Nanobody mutations at the surface of ribosome-binding factor A

A phenylalanine on a surface loop is the most distinctive residue of this site on ribosome-binding factor A from an unclassified Chloroflexota bacterium. The loop lies between a short strand and a helix rich in polar and charged side chains, and the binder is a nanobody (VHH).

Target sequence: MTFKRADRVNALLQRELGTIISEELADPRIAFSTVTEVKITDDLRSARVHVSVLGDDEQIASTMKALEEATPYLRHELGTRTELRYVPELTFVSDRSAERSARISTLLRQAREREEKS

Starting nanobody: DVQLVESGGGLVQAGGSLRLSCAASGFISRFDRLYWGRQAPGKGREWVSGISLYFGVTAYAKSVKGRFTISRDNAKNTLYLQMNNLKPEDTALYYCARLSPSGNPQFYWGQGTQVTVSS

Every structure and outcome here reflects a computational prediction, and none is a laboratory measurement. Numbering runs sequentially along each chain and follows no antibody scheme. Target residues are always marked as such, and all others belong to the binder.

In the starting model, Ser52, Val57 and Ala59 of CDR2 gather around target Phe32, while Phe55 lies along the same loop. Arg33 of CDR1 hydrogen-bonds to the target backbone, and CDR3 rests against target Ser22 and Thr34. Each candidate is made from the parent sequence, meaning the best design so far, and is compared with it.

1. P105L replaces a CDR3 proline that rests against target Thr34. The mutation appears to impair predicted binding severely. Leu105 only grazes target Gln14, Thr34 and Val35, and the nanobody shifts on the target. Proline restricts the backbone, so its ring may hold CDR3 in a shape that suits the strand.

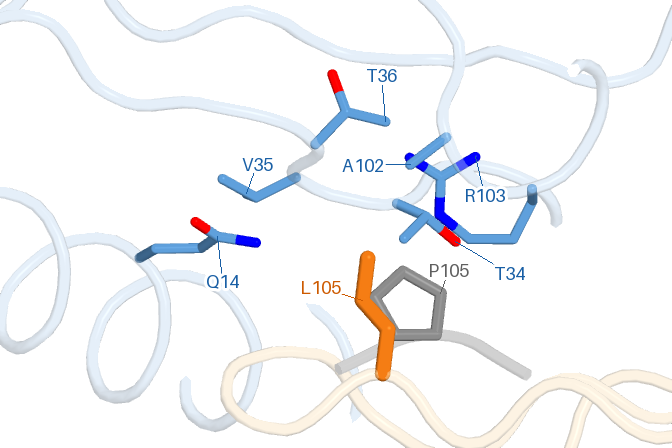
P105L near target Gln14, Thr34 and Val35, with the old side chain gray, the new one orange and target residues blue. The close-ups each come from a single predicted structure, whose polar contacts are dashed; the text counts only contacts that most of the models share.

2. G103Y puts an aromatic ring on a CDR3 glycine that brushes target Gln14, Arg15 and Thr19. The change is about neutral for predicted binding, so the parent sequence stays. Tyr103 lies against target Arg15 and makes a backbone hydrogen bond to target Gln14. Elsewhere, Arg33 and Tyr35 gain contacts while Phe55 loses target Pro28. The added contacts bring no clear net benefit.

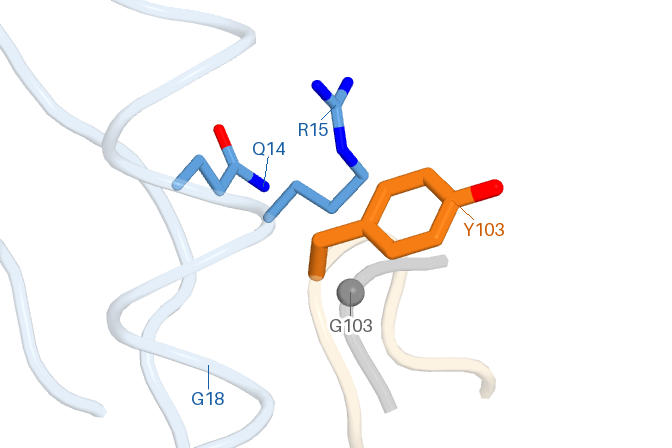
G103Y with target Gln14, Arg15 and Gly18.

3. N104F replaces a CDR3 asparagine that has no steady partner on the target. Set against the parent sequence, this candidate is predicted to bind tighter, and the mutation is carried forward. Phe104 settles on target Ala11, Gln14 and Arg15. Long polar side chains have nonpolar stems, which together with the alanine probably give the ring a surface to cover.

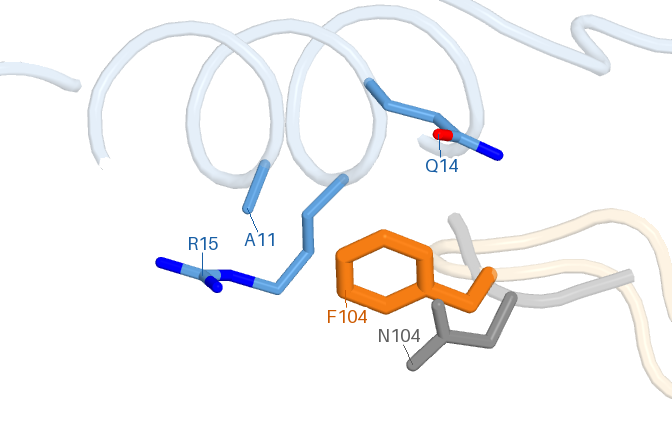
N104F with target Ala11, Gln14 and Arg15.

4. F31L+F107L turns two aromatic residues into leucines. Phe31 in CDR1 leans on target Glu23, while Phe107 in CDR3 now only skims target Leu107 and Arg114. Predicted recognition of the target is far poorer than in the parent sequence. The candidate cannot be placed reliably, so there are no new contacts to interpret, and either mutation or both could be responsible.

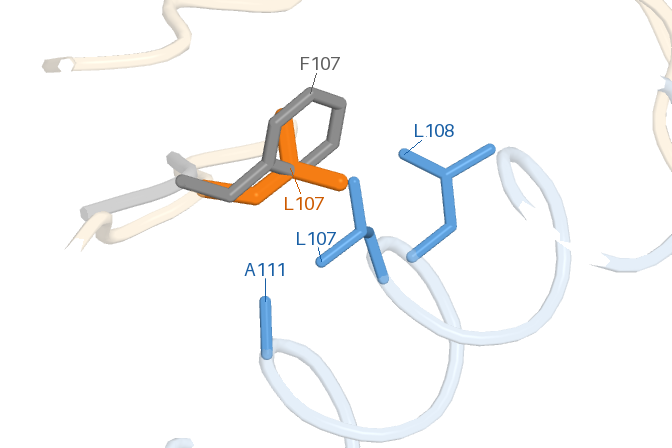
F107L, laid onto the parent's pose, with target Leu107, Leu108 and Ala111.

5. F31H+S102N changes two partners of target Glu23: Phe31 lies against it, and Ser102 of CDR3 hydrogen-bonds to it. Placed in the parent sequence, the pair seems unfavorable to modelled binding. His31 keeps its contact, but Asn102 bonds to target Thr19 instead. The pose moves, and although CDR2 picks up contacts, Gly103 loses its backbone bond to target Thr19 and Phe104 leaves target Ala11. A displaced CDR3 is a plausible cause, but the two mutations cannot be separated.

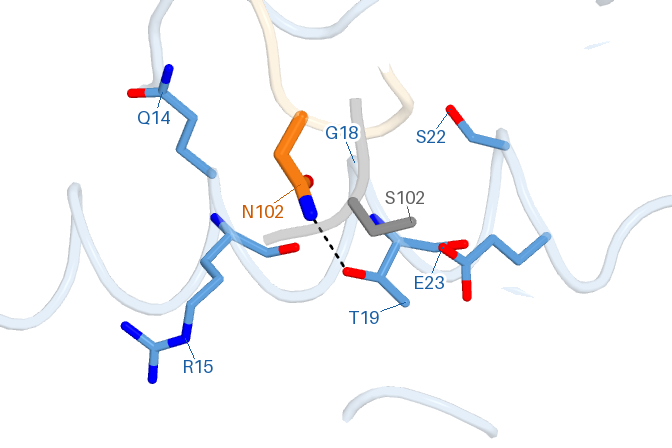
S102N with target Thr19, Ser22 and Glu23.

6. P105L returns, now next to Phe104, with the proline again starting against target Thr34. The candidate is predicted to engage the target far less strongly than the parent sequence does. Leu105 still reaches target Thr34, but the binder moves: Leu99 loses target Thr34, Pro101 loses target Ser22, and Ser102 loses its bond to target Glu23. Losses spread along the loop support the idea that Pro105 positions its neighbors.

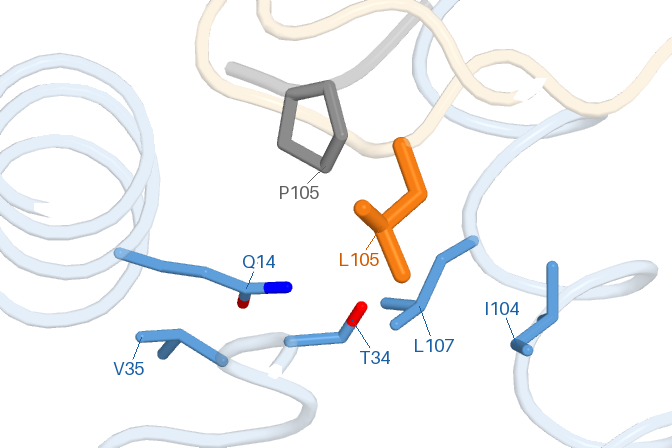
P105L with target Gln14, Thr34, Val35, Ile104 and Leu107.

7. S102V removes the hydroxyl that hydrogen-bonds to target Glu23. The mutation appears to impair computed binding. Val102 makes packing contacts with target Thr19 and Glu23, and the pose changes. Valine's side chain cannot donate a hydrogen bond, and asparagine earlier bonded elsewhere, which suggests that a short donor best suits this carboxylate.

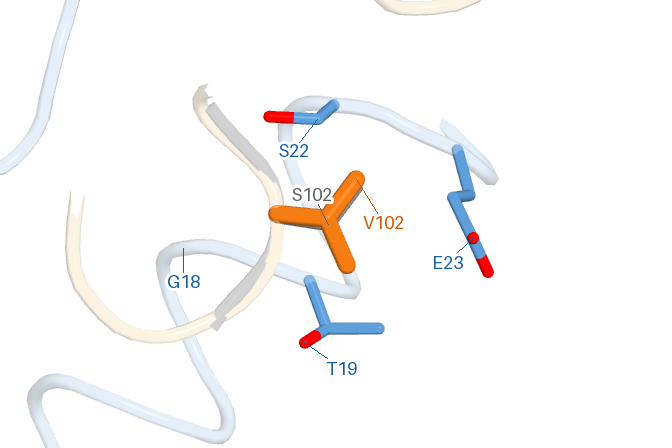
S102V with target Gly18, Thr19, Ser22 and Glu23.

8. Y54R+Y108F alters two tyrosines. Tyr54 in CDR2 lightly touches target Ser22, Glu23 and Leu25, and Tyr108 in CDR3 has no steady contact. The change helps predicted binding, and both mutations enter the parent sequence. Arg54 hydrogen-bonds to the backbone of target Ser22 and Leu25 and lies along target Glu23, whereas Phe108 merely grazes target Glu115. The C-terminal end of a helix exposes carbonyl oxygens, and this one is also acidic, so arginine is a natural chemical match. The comparison, however, establishes only the benefit of the pair.

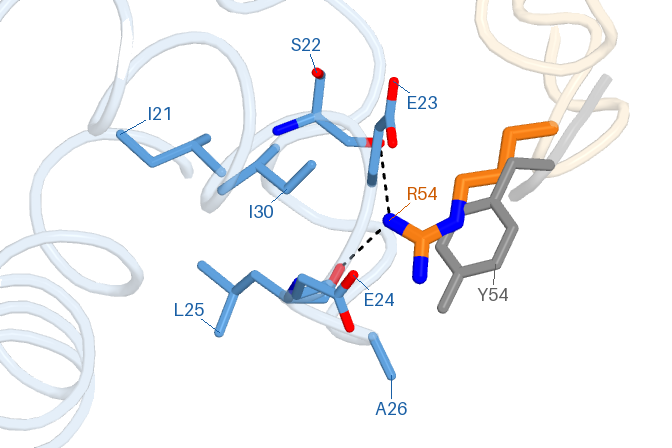
Y54R with target Ser22, Glu23, Glu24 and Leu25.

9. F31L+G103N replaces the ring beside target Glu23 and the glycine whose backbone bonds to target Thr19. Compared with the parent sequence, the candidate is expected to bind much more weakly. Neither new residue holds a steady contact, and Arg33, Ser52 and Leu99 lose their packing against target Phe32, Ala31 and Thr34, respectively. Both candidates containing F31L fare badly, which casts suspicion on it, but each has a second mutation.

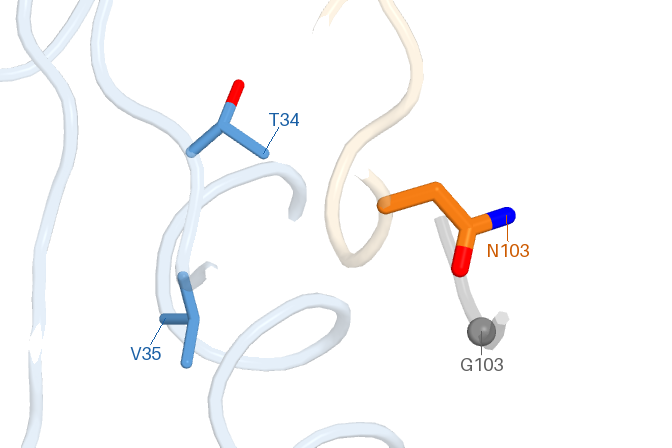
G103N, with the parent binder laid onto the new pose, near target Thr34 and Val35.

10. R33Q shortens and neutralizes a CDR1 residue that hydrogen-bonds to the backbone of target Ala31 and Ser33, bonds to target Thr34 and lies against target Phe32. Predicted recognition improves over the parent sequence, and the mutation is kept. Gln33 preserves the backbone bonds and the packing but gives up target Thr34. Phe107 and Trp109 also lose contact with target Leu108 and Arg112, respectively. The contacts alone do not explain the gain, though a neutral amide may be less costly to bury than a charge.

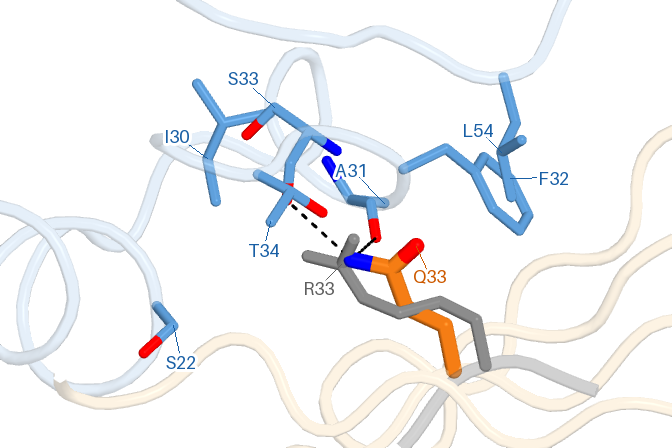
R33Q with target Ala31, Phe32, Ser33 and Thr34.

11. G50Y adds a large side chain to a CDR2 glycine that just reaches target Phe32. In the parent sequence, it seems highly unfavorable to predicted binding. No dependable arrangement of the complex emerges. One inference is that tyrosine takes up space needed by the target's phenylalanine or by the binder residues around it.

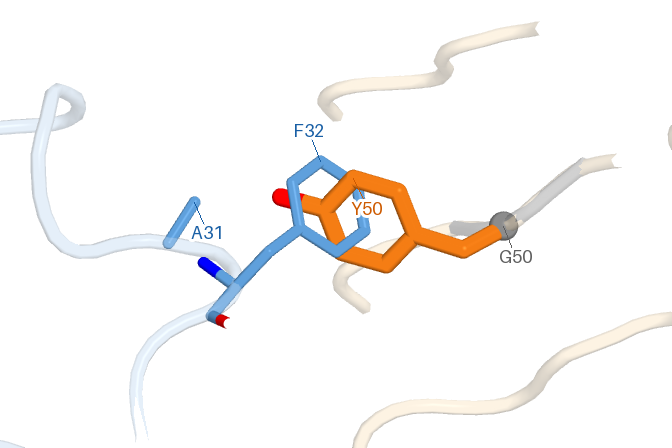
G50Y, laid onto the parent's pose, with target Ala31 and Phe32.

12. S52N enlarges a CDR2 serine that sits against target Ala31 and Phe32. The candidate is modelled to engage the target about as strongly as the parent sequence, which keeps its serine. Asn52 retains the packing and adds a hydrogen bond to the backbone of target Ala31. That bond may only repay the cost of removing water from the amide.

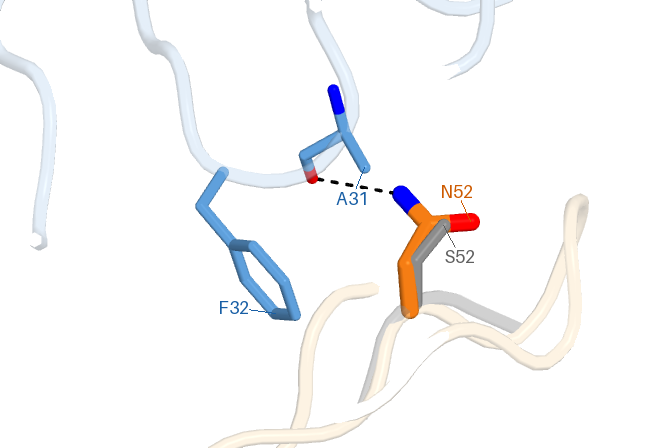
S52N with target Ala31 and Phe32.

13. R54M puts a long, uncharged side chain in place of the arginine that bonds to the backbone of target Ser22 and Leu25 and rests on target Glu23. The mutation appears to impair predicted binding. Met54 makes none of those bonds and hardly reaches target Glu23, and a new contact between Phe107 and target Glu99 does not compensate. This isolates position 54 and suggests that arginine's charged, hydrogen-bonding tip matters more than length alone.

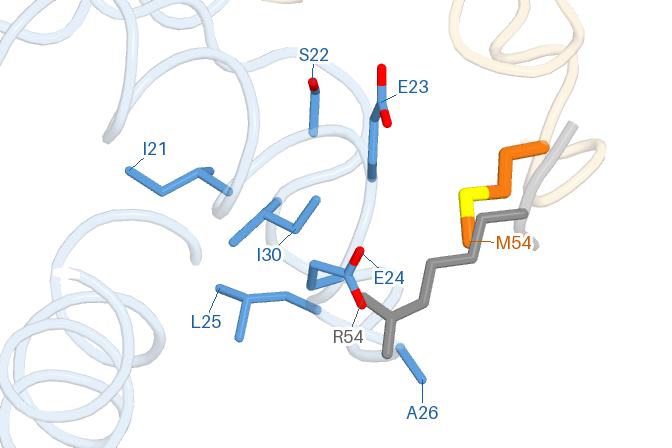
R54M with target Ser22, Glu23, Glu24 and Leu25.

14. S52I introduces a branched hydrophobic residue where serine meets target Ala31 and Phe32. The change hurts predicted binding badly. Ile52 touches the same residues, Gln33 gains a bond to target Thr34, and Ser102 loses its packing against target Glu23. These modest differences do not account for so large a drop. Since asparagine is tolerated, the trouble may be branching close to the backbone or the loss of polarity.

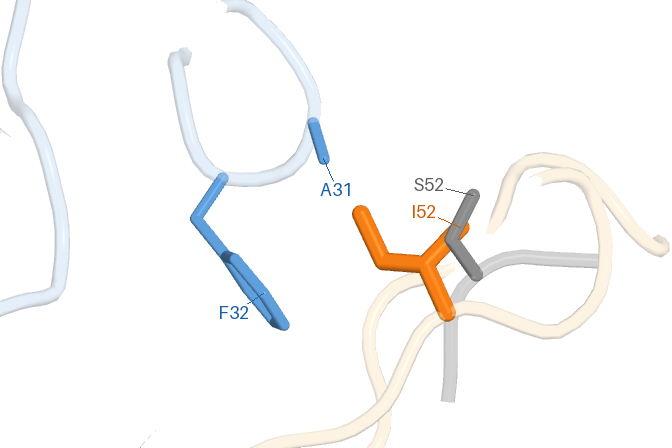
S52I with target Ala31 and Phe32.

15. L99N exchanges a CDR3 leucine lying against target Thr34 for a polar residue of similar shape. Candidate and parent sequence are predicted to bind about equally, and leucine stays. Asn99 only brushes target Thr34 and Leu54, and Ser102 loses a bond to target Ser22. Pro101 now reaches target Thr34, perhaps making up for the leucine.

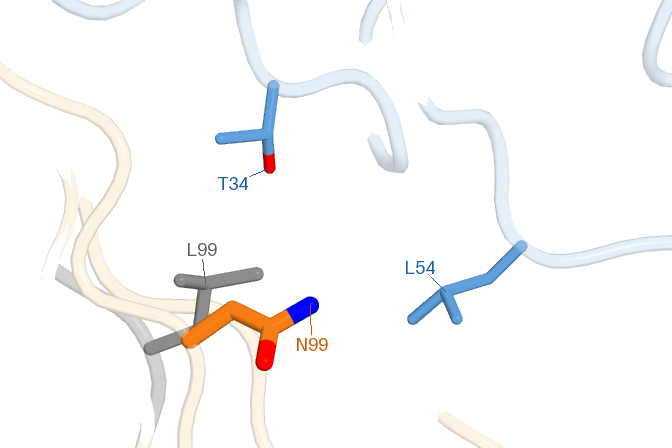
L99N with target Thr34 and Leu54.

16. G103L changes only the glycine whose backbone bonds to target Thr19. Computed recognition is far poorer than in the parent sequence. Leu103 trades that bond for contact with target Arg15, while Phe104 loses target Ala11 and Arg15, and Ser102 loses its bond to target Ser22. Tyrosine is tolerated here in candidate 2, but that design lacks Phe104. A side chain at 103 may therefore become costly once it competes with its neighbor for the same patch of helix.

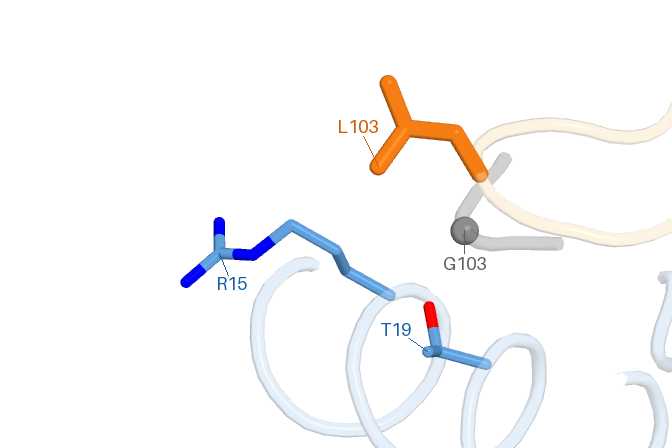
G103L with target Arg15 and Thr19.

17. F55N replaces the CDR2 ring that spans target Ala26, Asp27, Pro28, Ile30 and Ala31. Placed in the parent sequence, it seems unfavorable to modelled binding. Asn55 makes only glancing contact with target Ala26, Pro28 and Ala31. Val57 slips from target Phe32 to target Ala31, and Ser102 swaps its bond to target Ser22 for one to target Thr19. A small amide probably cannot cover this largely nonpolar stretch as the ring does.

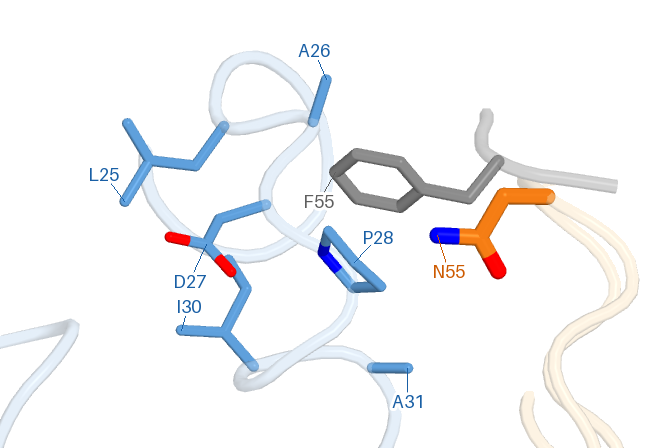
F55N with target Ala26, Asp27, Pro28, Ile30 and Ala31.

18. G50V+R54E adds bulk at the glycine beside target Phe32 and reverses the charge of the arginine bonded to the backbone of target Ser22 and Leu25. The candidate is predicted to engage the target far less strongly than the parent sequence. Its placement is too uncertain for contacts to be read. Valine may crowd the target loop, and glutamate may be repelled by target Glu23 and Glu24, but their separate effects are unknown.

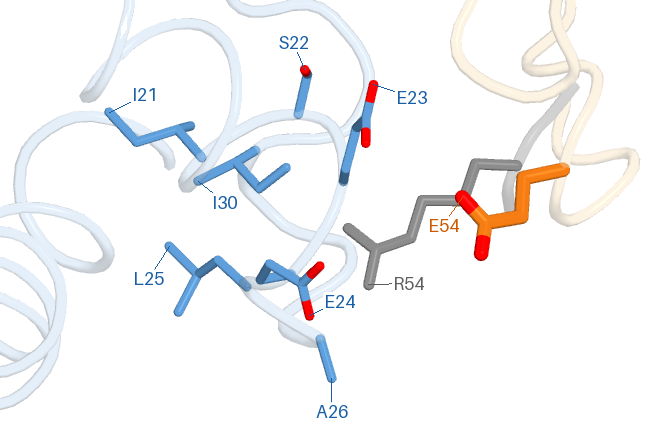
R54E, laid onto the parent's pose, with target Ser22, Glu23, Glu24 and Leu25.

19. P101Q replaces the CDR3 proline that rests on target Ser22. The mutation appears to impair predicted binding. Gln101 keeps that contact, lies against target Thr34, and hydrogen-bonds to it and to the backbone of target Ser33. Lys65 also gains a salt bridge to target Asp56. However, Ser102 loses its bond to target Ser22 and its packing against target Glu23. A more flexible loop and a less well seated Ser102 may outweigh the additions.

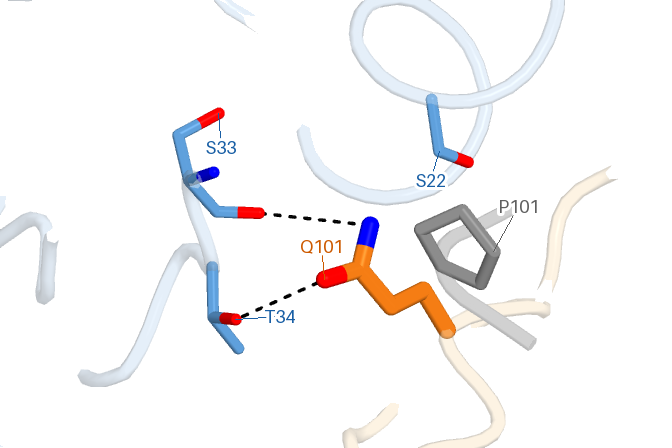
P101Q with target Ser22, Ser33 and Thr34.

The best design overall is candidate 10, which carries R33Q+Y54R+N104F+Y108F relative to the start. Its predicted binding is far better than that of the starting nanobody, and its interface is modelled with confidence.

Final nanobody: DVQLVESGGGLVQAGGSLRLSCAASGFISRFDQLYWGRQAPGKGREWVSGISLRFGVTAYAKSVKGRFTISRDNAKNTLYLQMNNLKPEDTALYYCARLSPSGFPQFFWGQGTQVTVSS

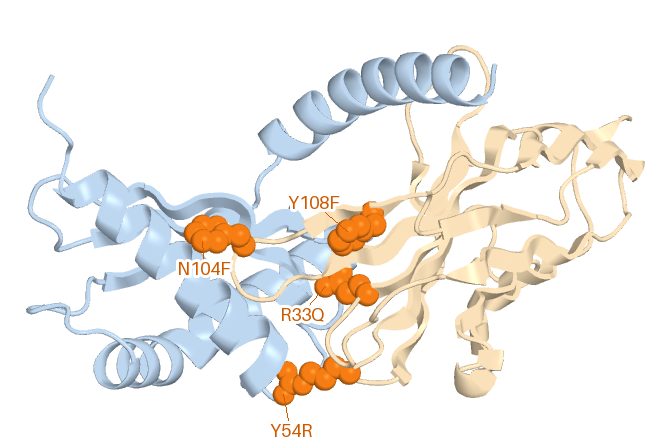
The final complex, with the target pale blue, the binder pale orange and the side chains that differ from the start as orange spheres.

Around the loop bearing target Phe32, the predictions favor close packing combined with hydrogen bonds to the backbone. Neutral Gln33 is preferred to arginine for bonding to target Ala31 and Ser33, and an aromatic ring at 55 covers the stretch around target Pro28. Position 52 suits a small polar residue, serine or asparagine, and position 50 is best left as glycine. Val57 and Ala59 also contact target Phe32, and Tyr35 and Trp47 meet target Leu54, though no candidate varies them.

Along the target helix, the predictions favor phenylalanine at 104 over target Ala11, Gln14 and Arg15, serine at 102 bonding to target Ser22 and Glu23, and arginine at 54 at the acidic helix end. Pro101, Gly103 and Pro105 seem to keep CDR3 in shape, while position 99 accepts either leucine or asparagine. Phe31 is prudent to keep, although neither its contribution nor that of Phe108 is isolated.

The changes to avoid, by these predictions, are bulk at 50, a branched hydrophobic residue at 52, loss of the hydrogen-bond donors at 54 and 102, loss of the ring at 55, replacement of either CDR3 proline, and a side chain at 103 once Phe104 is present.